# A nanobody against ribosomal protein bS20

The binder covers a short loop, the helix end leading into it, and the C-terminal helix and tail of small ribosomal subunit protein bS20 from Halomonadaceae. All structures and binding effects here are computed, not measured.

Target sequence: MANSKQARKRARQSEARRVLKSSQRSMARTFVKRVLKAIQTGDHSVAMTEFKKAQPVIDRIADKNVIAKKKAARIKSRLNARIKSLAA

Starting nanobody: ELQLVESGGGLVQAGGSLTVSCAASGSVSSILRMGWSRQAPGKERELVAEIFNNGKINYADTVKGRFTISRDNAKNTLYLQMNSLKPEDTAMYYCAALARRKSTGMSQMYWGQGTQVTVSG

Predicted structure:
Amino acid sequence: MANSKQARKRARQSEARRVLKSSQRSMARTFVKRVLKAIQTGDHSVAMTEFKKAQPVIDRIADKNVIAKKKAARIKSRLNARIKSLAA
Amino acid sequence: ELQLVESGGGLVQAGGSLTVSCAASGSVSSILRMGWSRQAPGKERELVAEIFNNGKINYADTVKGRFTISRDNAKNTLYLQMNSLKPEDTAMYYCAALARRKSTGMSQMYWGQGTQVTVSG
């Protein structure tokens, strides 16, 4: 009974962590999609505004190890370069 | 590569109207915005009007209310309707397009050769 109770507790905690990480990835994807949509309009000002909103979200999930830090850096670098090219 | 060819320039009297056109052709991946700029002799080139991919339009203050930019996506053609023309509107009018390169994701500006608009008083 004690082992079964502890097993159910551990399973609940593990599932909660898994759901949280999935939600955090989904939130970051949403902000990245908003940046990409703004880039598609060709409007540098709007794209920069959306990027400034996305940066802390991307940084936060990298700090929590939801995504690799190298992946987060690559995402930000690619978005920033594309936004900078809109000012051409 | 994207090619832009302007047409419709000419001589017009002050108070008159003129429409210039820009036909876009070639290998086009994604056009993010198109616009018109103009350059008078001895002056720097200035933005006149631009239209973004989402339909947003921006005009220079000097032409607002007199000029209308539009785009015909079926013909891949950009227009500038110029009304109430003034001698200070005399310039070479250039079509420009910002297009995204698929290979790099970077945007590049493409320019036409220009069409001369001359407004006599």

Numbering is sequential along each chain, with no antibody scheme applied. The binder's CDR1 and CDR2 loops mainly meet target Gln40 through Asp43, while CDR3 lies along target Ala81 through Leu86. Each variant carries binder substitutions and is compared with the baseline, the best design so far.

## CDR3 and the contact at target Thr41

T104D replaces a CDR3 threonine that has no steady contact with the target. The substitution is expected to leave affinity about the same. Asp104 also finds no lasting partner, and the starting design remains the baseline.

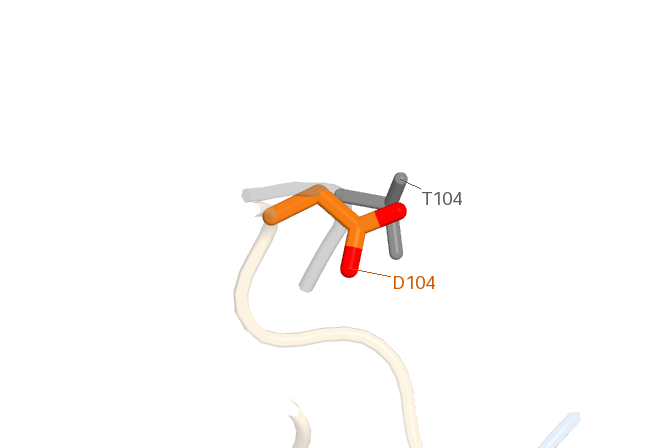
T104D, with the old side chain gray and the new one orange; target residues, blue in close-ups, are too distant to appear here. Throughout, dashed lines are the polar contacts of just the one model drawn; the text follows the consensus of the predictions, so the two can differ.

N54S shortens a CDR2 asparagine resting against target Thr41. Modelled in complex with the target, this variant is seemingly a far stronger binder, and it becomes the baseline. Ser54 rests against the same threonine, so the contacts do not explain the gain, though a smaller side chain may fit more easily.

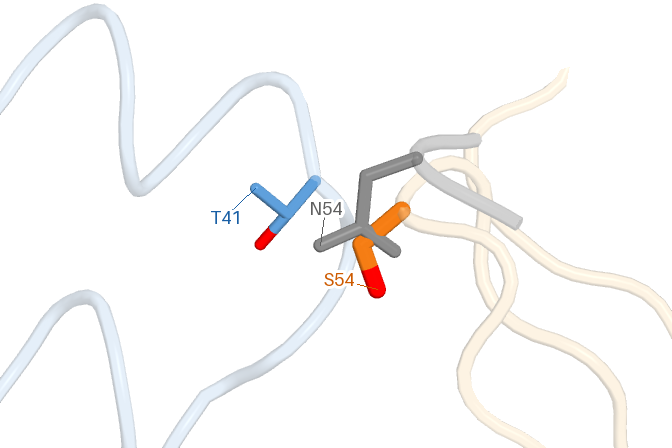
N54S beside target Thr41.

S54L exchanges that serine, next to target Thr41, for leucine. With this substitution the complex is predicted to form far less readily, and Ser54 stays. No reliable binding pose emerges. Since serine outperforms both asparagine and leucine, the position probably has little room.

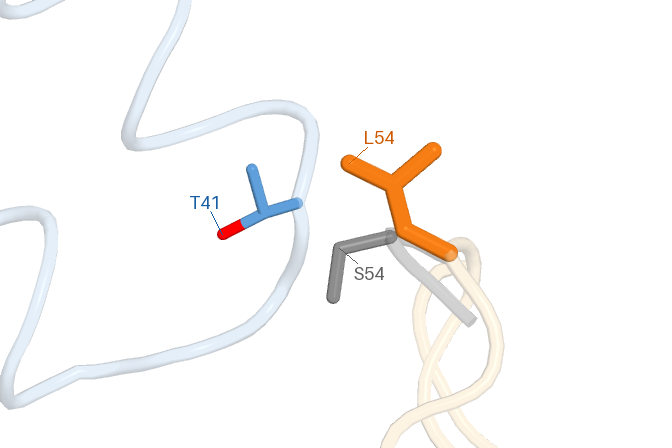
S54L beside target Thr41.

## The target's tail and loop backbone

M109Y replaces a CDR3 methionine that lies against Ala88, the target's last residue. It is expected to weaken binding and is not kept. Tyr109 still meets Ala88, leaving the cause unclear; a flexible chain may suit the tail better than a rigid ring.

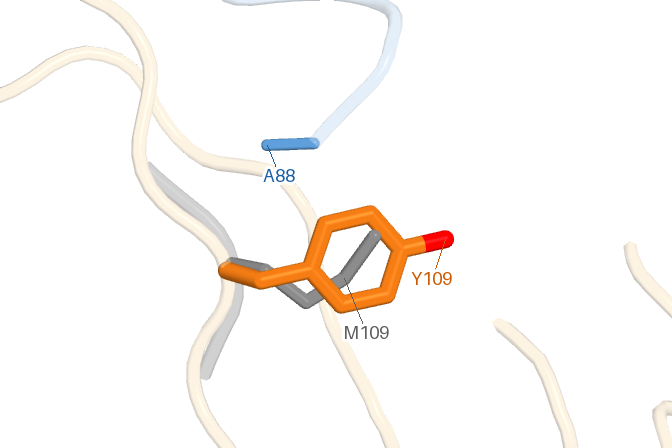
M109Y beside target Ala88.

L32F and N53D come together. Binder Leu32 covers target Gln40 and Gly42, while binder Asn53 hydrogen-bonds to the Gln40 backbone and meets Thr41 through packing and a backbone-to-backbone hydrogen bond. The pair is expected to lower affinity sharply and is dropped. The variant cannot be placed with confidence, and the cause could be added bulk, a negative charge near backbone carbonyls, or both.

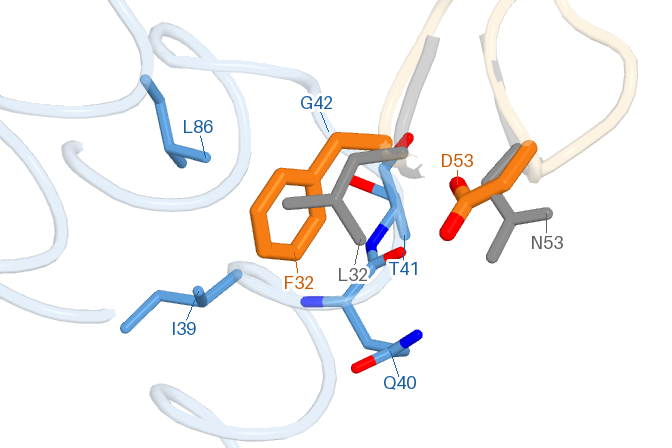
L32F and N53D laid onto the baseline pose, with target Ile39 through Gly42 and Leu86.

R33N shortens the CDR1 arginine that hydrogen-bonds to the backbone of target Gly42 and Leu86. The modelled variant appears to be a far weaker binder, so Arg33 stays. Its pose is uncertain, but asparagine is probably too short to bridge the loop and helix as arginine does.

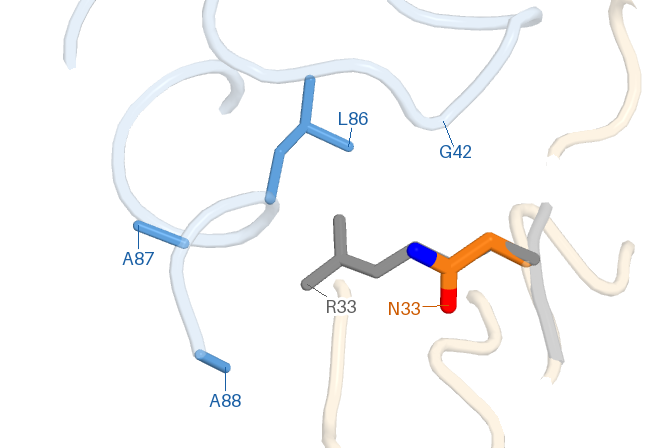
R33N laid onto the baseline pose, with target Gly42 and Leu86 through Ala88.

## The C-terminal helix and the neighbouring loop

M106S replaces a CDR3 methionine packed against target Ala81 and Arg82. If the binder takes this substitution, the complex is predicted to form less readily, so Met106 stays. Ser106 holds no steady contact, and the binder also loses Leu32's contact with target Gly42 and Ser107's backbone hydrogen bond to target Ser85. Nonpolar bulk here may help seat the wider interface.

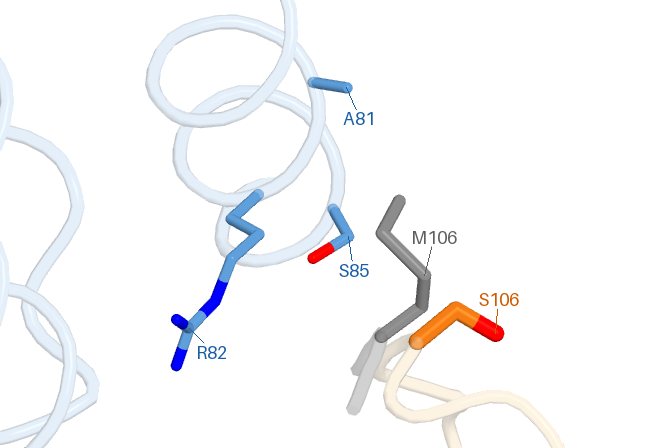
M106S with target Ala81, Arg82 and Ser85.

R33S and S107R change the arginine bridging target Gly42 and Leu86 and a serine that touches target Ser85 and makes a backbone hydrogen bond with it. Together they are expected to weaken binding greatly, and neither is kept. No dependable pose results. Losing the bridge is a plausible cause, though Arg107 could also crowd the helix.

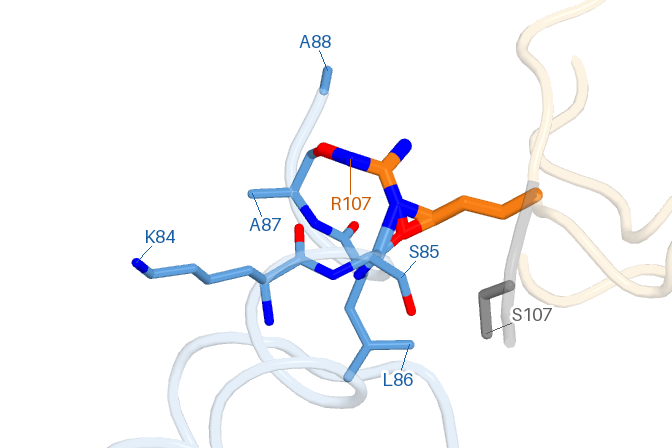
S107R with target Lys84 through Ala88.

F52R replaces the CDR2 ring lying over target Gly42 and Asp43. It is expected to lower affinity steeply, and Phe52 stays. Although arginine could in principle pair with Asp43, the model finds no convincing arrangement. A flat ring probably suits the backbone that glycine leaves exposed.

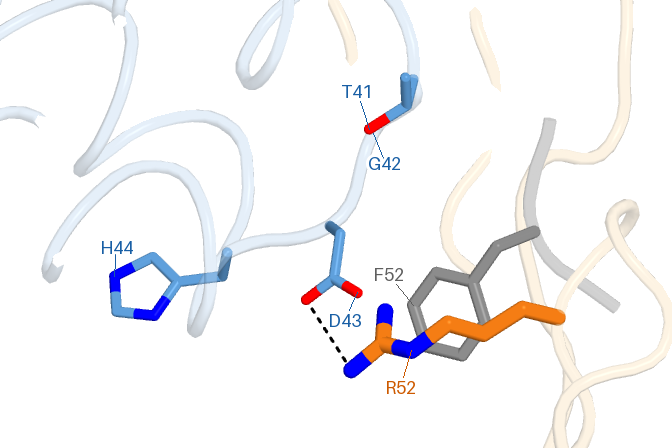
F52R with target Thr41, Gly42, Asp43 and His44.

R33Q and G105F alter the arginine bonded to target Gly42 and Leu86 and a CDR3 glycine that grazes target Arg82. Modelled with the target, this variant is seemingly a much weaker binder and is set aside. It has no trustworthy pose. The two effects cannot be separated, but every variant lacking Arg33 fares similarly, which suggests that its reach and hydrogen-bond donors matter.

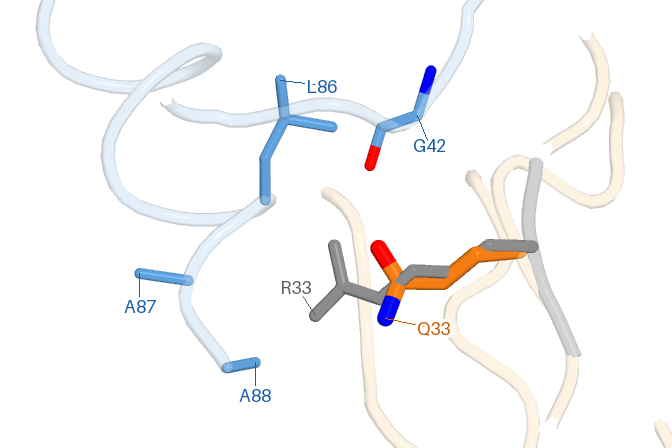
R33Q laid onto the baseline pose, with target Gly42 and Leu86 through Ala88.

S107D puts a negative charge in place of the serine held against target Ser85. The complex is then predicted to form less readily, and Ser107 stays. Asp107 makes a salt bridge with target Arg82 and a hydrogen bond with Ser85, and binder Arg33 gains a hydrogen bond to the target's Ala88 backbone. However, binder Met106 loses its packing against Ala81 and Arg82, which apparently outweighs the new polar contacts.

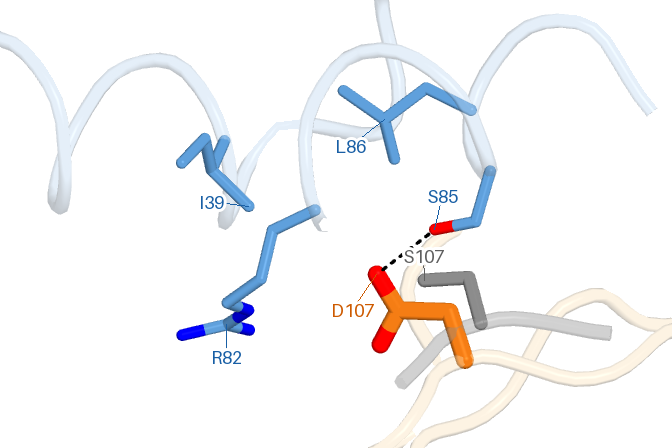
S107D with target Ile39, Arg82, Ser85 and Leu86.

L32K and M106D put charges in place of the leucine on target Gln40 and Gly42 and the methionine on target Ala81 and Arg82. They are expected to weaken binding severely, and the baseline stands. No pose is well supported. Both sites probably prefer nonpolar packing, though neither substitution can be blamed alone.

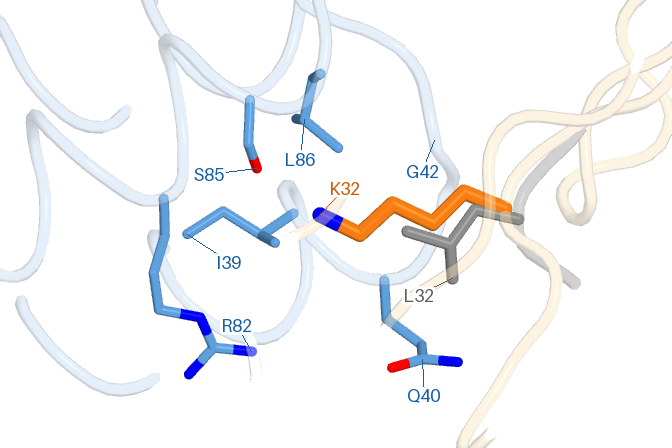
L32K laid onto the baseline pose, with target residues including Gln40, Gly42 and Leu86.

T104D and M106L combine a change at the threonine with no steady partner and one at the methionine on target Ala81 and Arg82. The pair is expected to raise affinity, and both enter the baseline. Asp104 remains free of steady contacts, while Leu106 covers the same two residues as methionine. Because T104D alone makes little difference in the starting design, leucine is the likelier contributor, perhaps by offering similar packing with less flexibility.

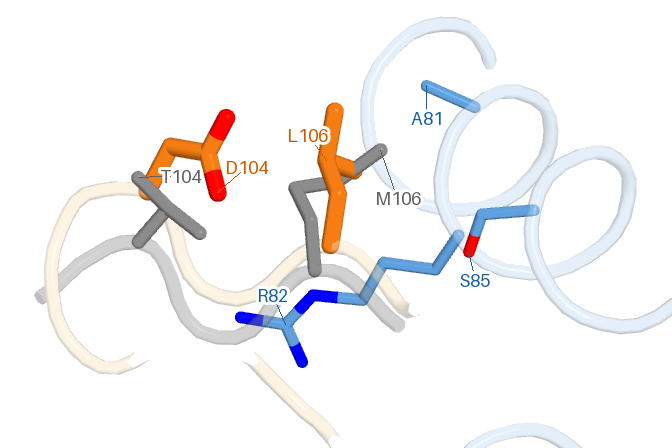
M106L and T104D with target Ala81, Arg82 and Ser85.

L106N swaps the leucine on target Ala81 and Arg82 for a polar residue of similar size. In the modelled complex the variant seems a weaker binder, so Leu106 stays. Asn106 only brushes target Ala81, Arg82 and Ser85. Taken with the serine variant, this suggests that the site needs nonpolar character and that size alone is insufficient.

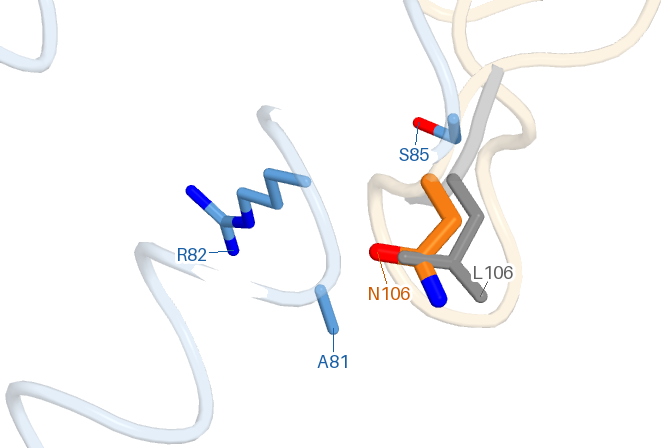
L106N with target Ala81, Arg82 and Ser85.

## Around target Gln40, Arg82 and Asp43

R100Q removes the charge from a CDR3 arginine that lightly touches target Gln40 in the baseline and sits near target Arg82 in the starting design. With this substitution the complex is predicted to form more readily, and it is carried forward. Gln100 hydrogen-bonds to Gln40. That bond probably helps, as may having less positive charge near Arg82.

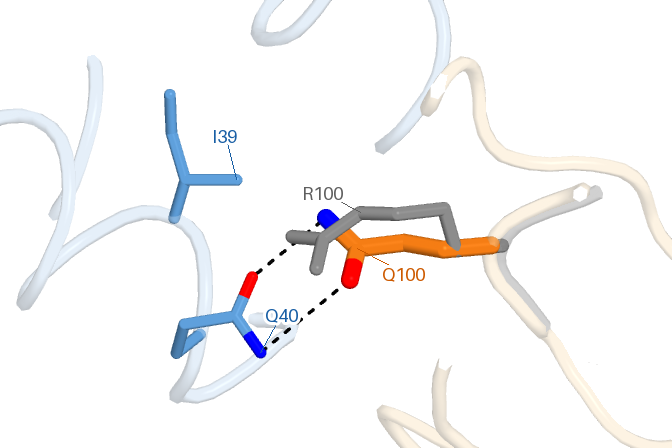
R100Q with target Ile39 and Gln40.

G105Y adds a ring where glycine skims target Arg82. It is expected to leave binding about as it is, and the baseline keeps Gly105. Tyr105 lies against Arg82, but binder Met109 loses contact with target Ala88, so gain and loss may cancel.

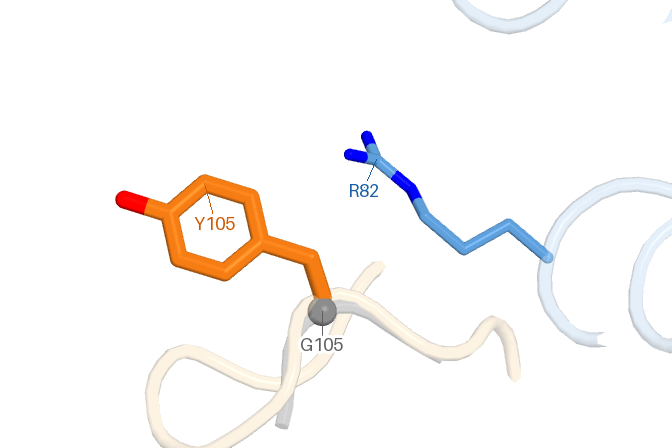
G105Y beside target Arg82.

F52R, now made in the baseline carrying Gln100, Asp104 and Leu106, replaces the ring over target Gly42 and Asp43. It is expected to lower affinity greatly, and Phe52 stays. Again there is no reliable pose, suggesting that the CDR3 changes cannot make up for this substitution.

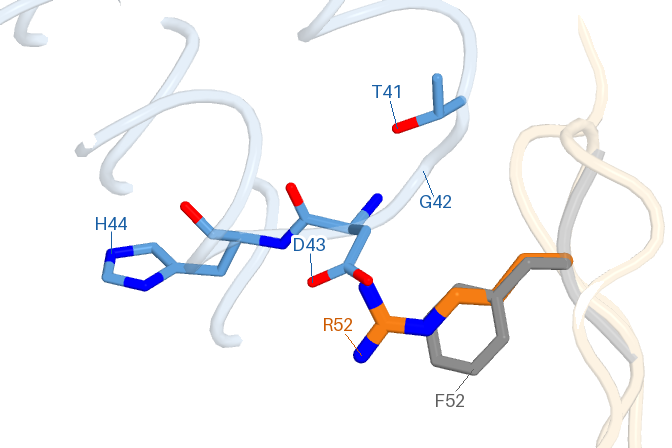
F52R laid onto the baseline pose, with target Thr41 through His44.

## The whole interface

The best design carries N54S, R100Q, T104D and M106L. It is predicted to bind far better than the start, with moderate confidence in the modelled interface.

Its sequence: ELQLVESGGGLVQAGGSLTVSCAASGSVSSILRMGWSRQAPGKERELVAEIFNSGKINYADTVKGRFTISRDNAKNTLYLQMNSLKPEDTAMYYCAALAQRKSDGLSQMYWGQGTQVTVSG

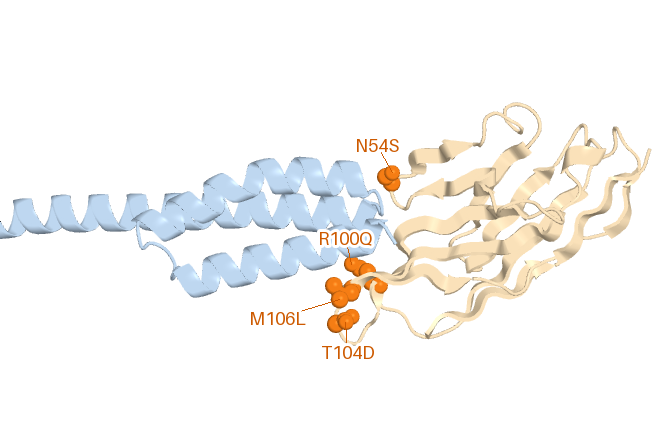
The final complex, with the target pale blue, the binder pale orange and the side chains that differ from the start as orange spheres.

At the target's loop, the predictions favor binder Arg33 bridging the Gly42 and Leu86 backbones, Phe52 covering Gly42 and Asp43, and a small serine at position 54 beside Thr41. Target Gln40 takes hydrogen bonds from binder Ser30, Asn53 and a neutral Gln100, with Leu32 packed alongside, while binder Lys56 pairs with target Asp43. Of those five positions, only 100 is varied alone.

Along the target's last helix and tail, the predictions favor a nonpolar residue, preferably leucine, at binder position 106 against Ala81 and Arg82, serine at 107 against Ser85, and methionine over tyrosine at 109. Binder Leu98 covers target Leu86 but is untested, and positions 104 and 105 appear tolerant. The predictions argue against shortening Arg33, putting arginine at 52, enlarging Ser54, making position 106 polar, or gaining a salt bridge at the expense of helix packing.